The starting design is a 116-residue nanobody, and its target is an HPF/RaiA family ribosome-associated protein from a Candidatus Woesearchaeota archaeon. Every structure and binding outcome here is computed, and none is measured.

Target: MDTIQYVGTDKLSADELTVAKAVCSSYYGKLEREVKKITQLIVHIKPQSKGGNRKRYQVIARLHTPRKIFESDVLEWDLSKAVHTALEDIKKEIQHRCHTDGNKC

Starting nanobody: EVQLQASGGGLVQAGGSLRLSCAASRSISGALAMGWYRQAPGKQRELVASIYLNGETDYPDSVKGRFAISRDNAENTVYLQMNSLKPEDTAVYYCNTMYSPTRSFWGQGTQVTVSS

Here is the predicted structure of the unmutated complex.
């Protein structure tokens, strides 16, 4: 079982947490393919109440590897989009920074 | 277009056990999450168990240690084992599969009634 650390989830509903974990669990394999080893993935979800019943989500993702740490910071009205984009930004950063002869970060 | 058929409900005395089943009309191996929810009369529907693609599970404190969700990809079926049942567990139980954040499907529900 892969372990992803979630921070700030006490402010999420059960449904919101389910969505966030579903997206993260499905994306984790894509990140594993980009690096030699993941030591930790930390996903911090910061909901921000805006007038009425509308919420906005800041998602900060941090991927730790033995050699480098990758971080993203995303602000979106849709939780699933915020989480997906945060992880996609990390993947793009890895691909851009870690393309040397025969080596991954 | 994904049909979910929940079964296994019924009447049981407090302290008893039931096993709910949710059979899907297509493969569940790619589902991002699957879950069981319940709704008692006059109350909002609540999550009671979820299982994710990576095998991680979640339970609210009200059922933790008593309920266990599992999946059988070969049978396209999700289960909820309910032990040490209490009258407050009485509700209609629904299963859900999430193939993407915008594509999820619900079963029709199965009644669980726990008598004191």
């Amino acid at each position: 079982m892969d372990t992803i650390q979630y921070v700030g989830t006490d402010k999420l509903s059960a449904d919101e947490l389910t969505v966030a974990k579903a997206v993260c669990s499905s994306y984790y394999g894509k990140l594993e393919r980009e690096v030699k080893k993941i030591t930790q993935l930390i996903v911090h979800i910061k909901p921000q109440s805006k007038g009425g019943n509308r919420k906005r989500y800041q998602v900060i993702a941090r991927l730790h590897t033995p050699r480098k740490i990758f971080e993203s910071d995303v602000l979106e009205w849709d939780l699933s989009k915020a989480v997906h984009t945060a992880l996609e930004d990390i993947k793009k950063e890895i691909q851009h920074r870690c393309h040397t002869d025969g080596n991954k970060c | 277009e994904v049909q979910l058929q929940a079964s296994g409900g019924g009447l049981v005395q407090a302290g008893g056990s039931l096993r709910l089943s949710c059979a899907a009309s297509r493969s569940i191996s790619g589902a991002l999450a699957m879950g069981w929810y319940r709704q008692a009369p006059g109350k909002q529907r609540e999550l009671v168990a979820s299982i994710y693609l990576n095998g991680e599970t979640d339970y609210p404190d009200s059922v933790k240690g008593r309920f266990a969700i599992s999946r059988d990809n070969a049978e396209n079926t999700v289960y909820l084992q309910m032990n040490s049942l209490k009258p407050e567990d009485t509700a209609v139980y629904y299963c859900n599969t999430m193939y993407s954040p915008t594509r999820s499907f619900w079963g029709q529900g199965t009644q669980v009634t726990v008598s004191s």

Numbering runs sequentially along each chain, with no antibody scheme. The nanobody rests mainly on a helical stretch of the target, using CDR2: Tyr52, Leu53 and Asn54 lie along it, while Glu56 and Asp58 form salt bridges with the target's Lys21. On the flanks, the binder's framework Leu47 meets target Ala14, and its CDR3 Pro101 meets target Ser80. Each candidate is compared with the incumbent, the best design so far.

## Ser50→Leu

The binder's Ser50, in CDR2, only grazes target Thr18. Once it becomes leucine, the predicted interaction is about as strong as before. Leucine settles against Thr18, but the binder's Tyr52 loses that contact and its Asp58 stops packing against target Lys21, so gain and loss may cancel.

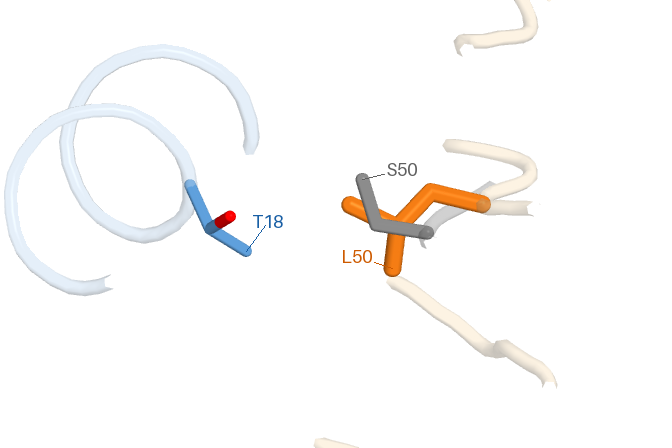
Ser50→Leu beside Thr18, with the old side chain gray, the new one orange and target residues blue. These views use one predicted model apiece and draw its polar contacts as dashes; the text counts only contacts that most of the models share.

## Thr102→Asp

Thr102, in CDR3, has no lasting contact with the target. The aspartate variant is predicted to bind about as well as the incumbent. It finds no partner either, which probably explains why the charge matters so little.

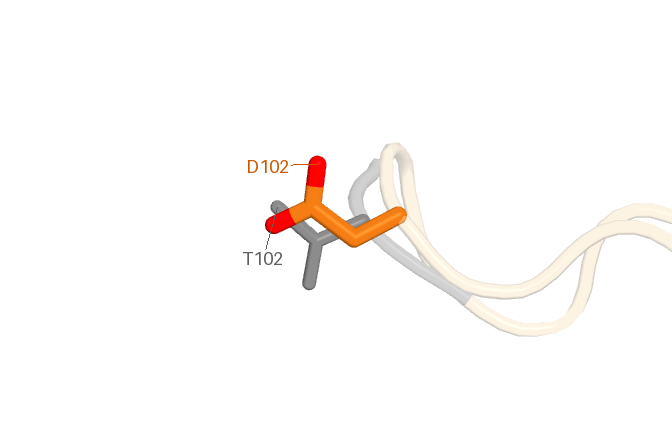
Thr102→Asp, with no target residue near enough to draw.

## Leu32→Trp

In CDR1, Leu32 brushes the target's Ala22, Ser25 and Ser26. The prediction for tryptophan is sharply reduced binding. No reliable pose emerges, perhaps because the double ring cannot fit so close to the helix.

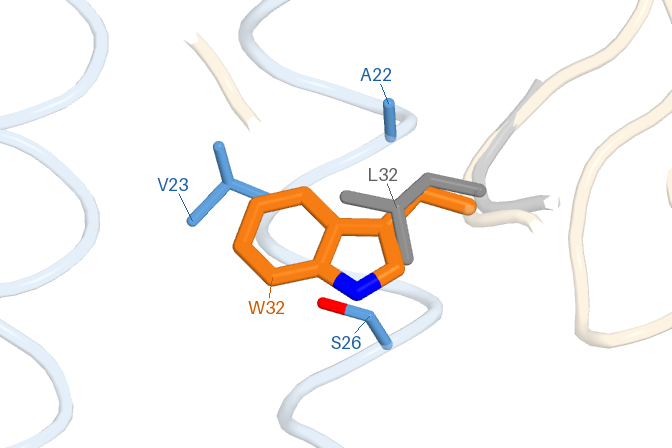
Leu32→Trp near target Ala22, Val23 and Ser26.

## Tyr52→Ser

Tyr52 lies across the target's Thr18, Lys21 and Ala22. Putting serine here should make binding much weaker, according to the prediction. The complex has no dependable pose, and losing the broad ring likely leaves a gap in the middle of the interface.

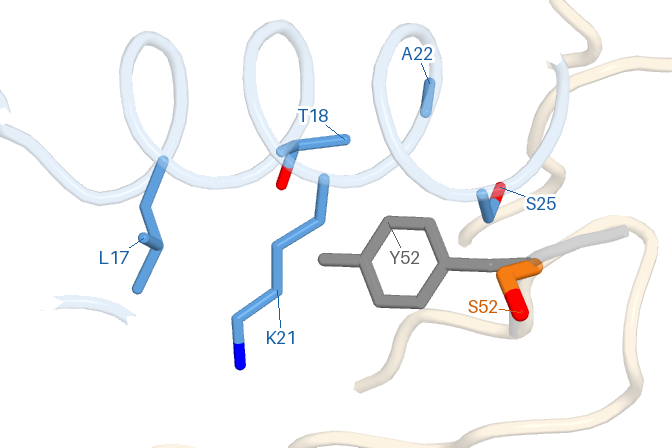
Tyr52→Ser laid onto the earlier pose, with target Leu17, Thr18, Lys21, Ala22 and Ser25.

## Leu53→Ile

The neighboring Leu53 rests on target Ser26. With isoleucine introduced, predicted affinity rises, and this candidate becomes the incumbent. The new residue touches Ser25 as well as Ser26. Isoleucine branches closer to the backbone, which may bring it nearer these small side chains.

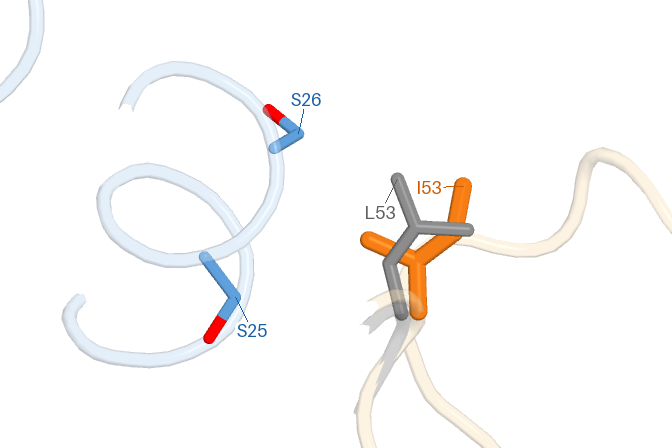
Leu53→Ile beside target Ser25 and Ser26.

## Leu32→Tyr

In the incumbent, Leu32 lightly touches target Ala22 and Ser26. The modelled interface with tyrosine is plausibly less stable. Yet the ring presses on Ala22, Val23 and Ser26, and the binder's Pro101 also reaches Val23. The added contacts do not explain the decline, though a rigid ring may sit awkwardly here.

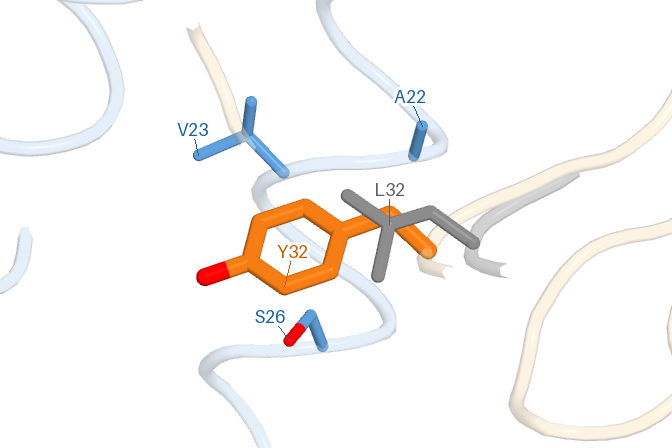
Leu32→Tyr with target Ala22, Val23 and Ser26.

## Tyr52→Met

Tyr52 still covers the target's Thr18, Lys21 and Ala22. Once methionine replaces it, the predicted interaction is badly undermined. Methionine keeps Lys21 and Ala22 but trades Thr18 for Ser25, suggesting that a greasy chain is no substitute for the flat ring.

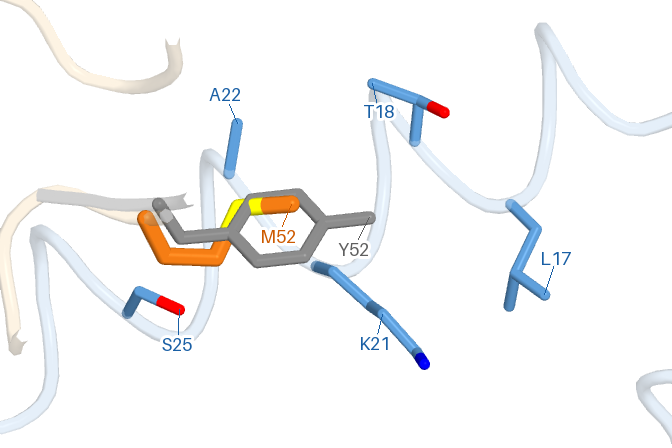
Tyr52→Met among target Leu17, Thr18, Lys21, Ala22 and Ser25.

## Asn54→His

Asn54, in CDR2, leans on target Ser25. The histidine variant's predicted binding is worse than the incumbent's. It keeps that contact and adds a backbone hydrogen bond to Ser25, so the contacts leave the loss unexplained.

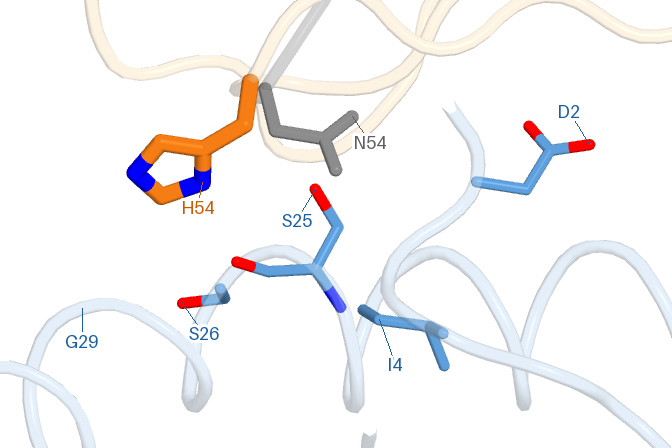
Asn54→His near target Asp2, Ile4, Ser25, Ser26 and Gly29.

## Asn54→Leu

This mutation makes the same Asn54, still against target Ser25, nonpolar. The predicted call is enhanced binding, and Leu54 joins Ile53 in the incumbent. Leucine packs against Ser25 and Tyr28, and both binder residues now make backbone hydrogen bonds to Ser25. Since histidine also gained such a bond, the nonpolar contact with Tyr28 is a likelier source of the benefit.

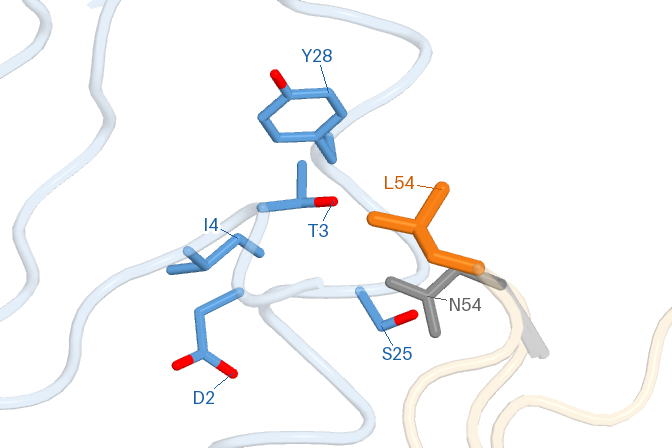
Asn54→Leu with target Asp2, Thr3, Ile4, Ser25 and Tyr28.

## Asp58→Arg

Asp58 nestles against target Lys21 and forms a salt bridge with it. Arginine here is expected to make binding far weaker. No convincing pose is found, probably because the mutation replaces an attraction with two positive charges side by side.

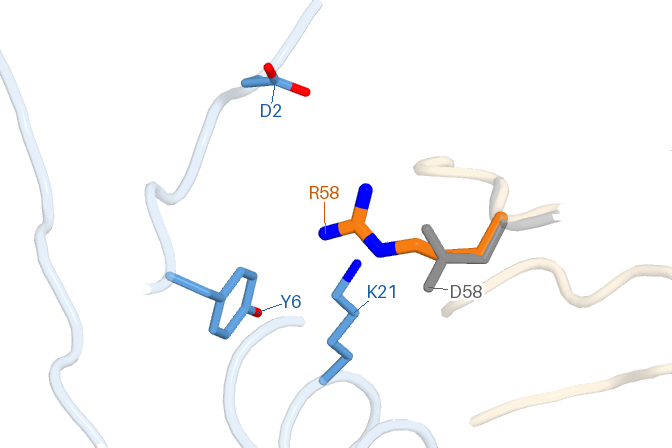
Asp58→Arg laid onto the earlier pose, near target Asp2, Tyr6 and Lys21.

## Tyr52→Gln

Here a flexible amide replaces the ring that spans target Thr18, Lys21 and Ala22. With glutamine introduced, predicted affinity falls steeply, and the binder's placement becomes uncertain. Like serine and methionine, glutamine lacks the broad aromatic face this site seems to need.

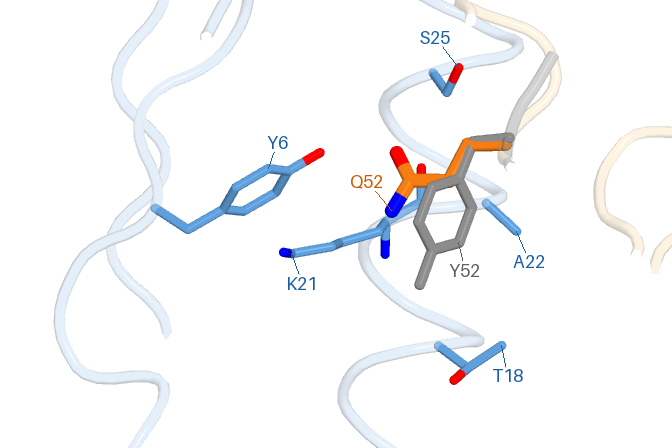
Tyr52→Gln laid onto the earlier pose, with target Tyr6, Thr18, Lys21, Ala22 and Ser25.

## Leu32→Met

Leu32 now sits firmly against target Ala22 and Ser26. With methionine, the modelled interface is plausibly more stable, and Met32 is carried forward. It adds Val23 to those contacts, while the binder's Leu54 picks up target Thr3. Tyrosine reached the same residues from position 32, so the advantage may lie in a slim, flexible chain that gets there without crowding.

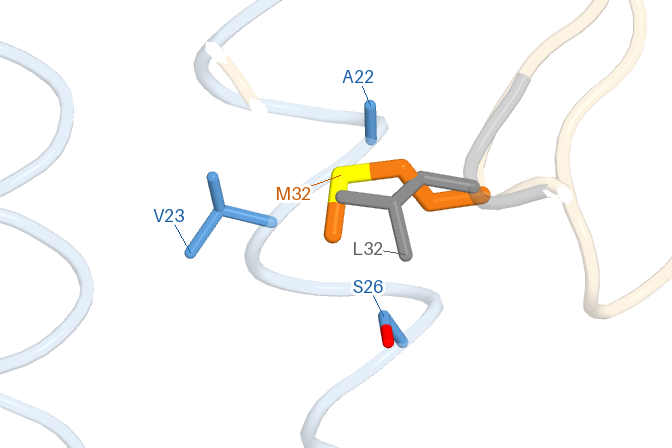
Leu32→Met against target Ala22, Val23 and Ser26.

## Pro101→Ser

Pro101 rests against Ser80, on a separate helical segment of the target. Once it becomes serine, the predicted interaction weakens. A hydrogen bond to Ser80 replaces the packing, and apparently does not repay the loss of proline's shape or its stiffening of the loop.

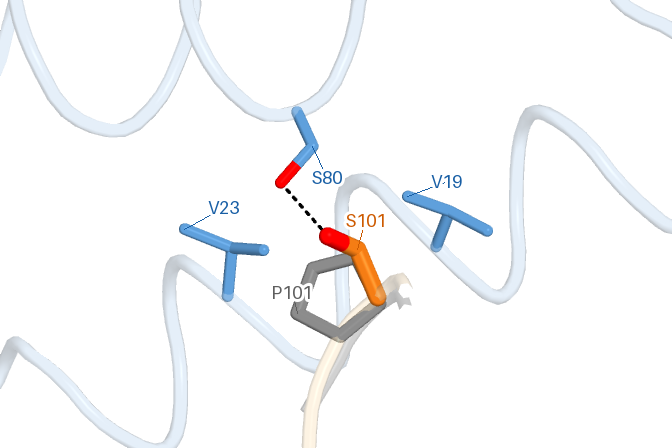
Pro101→Ser near target Val19, Val23 and Ser80.

## Pro101→Asn

The same proline, beside target Ser80, now gives way to an amide. This variant's predicted binding is much worse than the incumbent's. Asparagine both packs against Ser80 and hydrogen bonds to it, while the binder's Leu54 loses target Thr3. Restoring the packing is evidently not enough, which hints that proline's rigidity matters.

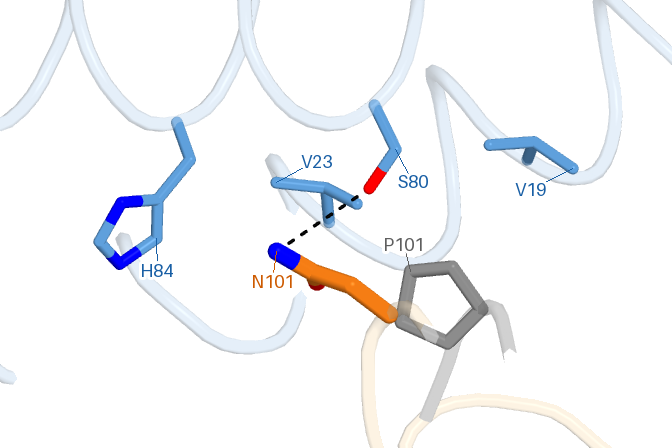
Pro101→Asn near target Val19, Val23, Ser80 and His84.

## Leu54→Asp

Leu54 touches the target's Thr3, Ser25 and Tyr28, with a backbone hydrogen bond to Ser25. The prediction for aspartate is greatly reduced binding. It packs against and hydrogen bonds to Ser25 but loses Thr3 and Tyr28. The binder's Met32 also leaves Val23 and its Ile53 loses the bond to Ser25, although Leu47 regains target Ala14. A charge seems ill suited to a spot that favors nonpolar packing.

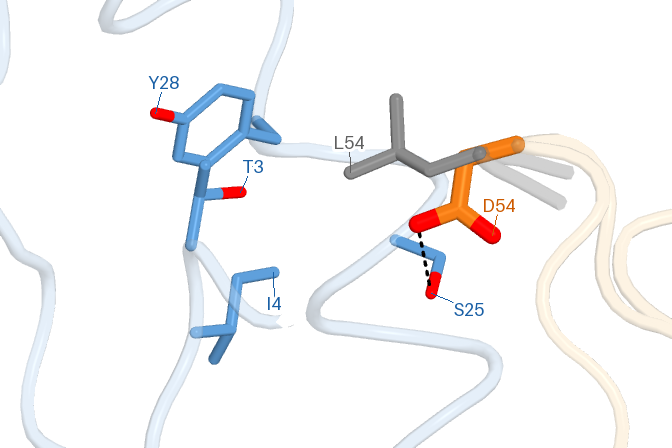
Leu54→Asp with target Thr3, Ile4, Ser25 and Tyr28.

## Ile53→Trp

Ile53 lies against target Ser25 and Ser26, with a backbone hydrogen bond to Ser25. Swapping in tryptophan should make no real difference to predicted binding, so isoleucine stays. The contacts are unchanged, suggesting that the extra bulk has room but nothing more to grip.

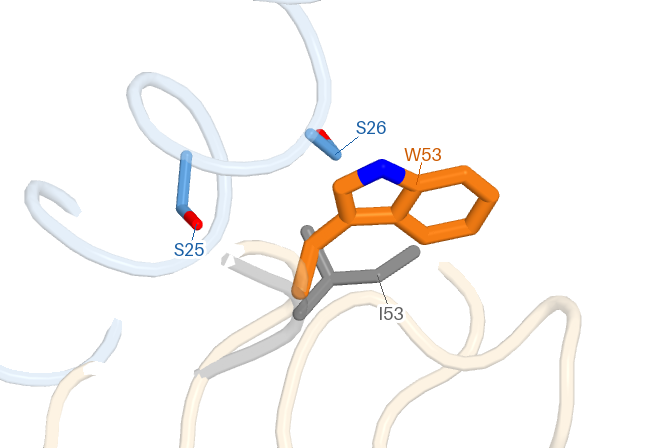
Ile53→Trp beside target Ser25 and Ser26.

## Met98→Trp

Met98, in CDR3, skims the target's Thr18, Val19 and Ala22. With tryptophan introduced, predicted affinity drops sharply. The ring packs only against Val19, and its bulk may keep the binder from seating properly.

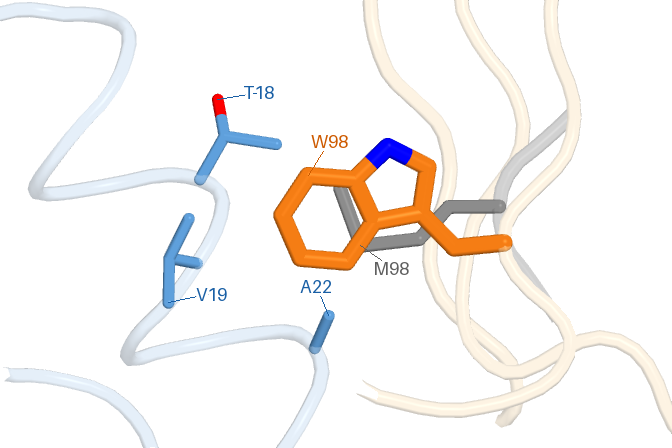
Met98→Trp near target Thr18, Val19 and Ala22.

## What this target wants

The best design carries Leu32→Met + Leu53→Ile + Asn54→Leu. It is predicted to bind far better than the start, with a confidently modelled interface.

Final nanobody: EVQLQASGGGLVQAGGSLRLSCAASRSISGAMAMGWYRQAPGKQRELVASIYILGETDYPDSVKGRFAISRDNAENTVYLQMNSLKPEDTAVYYCNTMYSPTRSFWGQGTQVTVSS

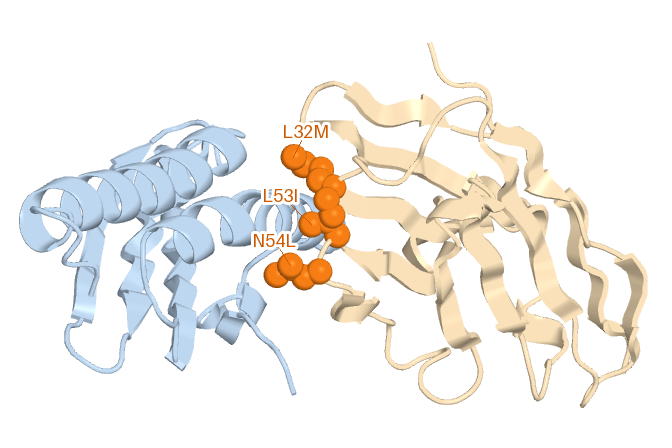
The final complex, with the target pale blue, the binder pale orange and the side chains that differ from the start as orange spheres.

The predictions favor a binder that covers the target's helical surface from Thr18 to Tyr28 with closely fitting, largely nonpolar side chains. Tyrosine at binder position 52 anchors it over Thr18, Lys21 and Ala22. Position 32 does best with flexible methionine, and position 54 with leucine reaching Thr3 and Tyr28. Position 53 accepts isoleucine or tryptophan, and both 53 and 54 make backbone hydrogen bonds to target Ser25.

The predictions also favor keeping proline at 101 and an acid at 58, facing target Lys21. The binder's Glu56 shares that lysine, though it sits near the like-charged target Asp2 and was never varied. Changes to avoid are aromatic rings at 32, tryptophan at 98, loss of the ring at 52, polar or charged residues at 54 and a positive charge at 58. Extra contacts or hydrogen bonds alone are a poor guide, since several candidates gain them and are still predicted to bind less well.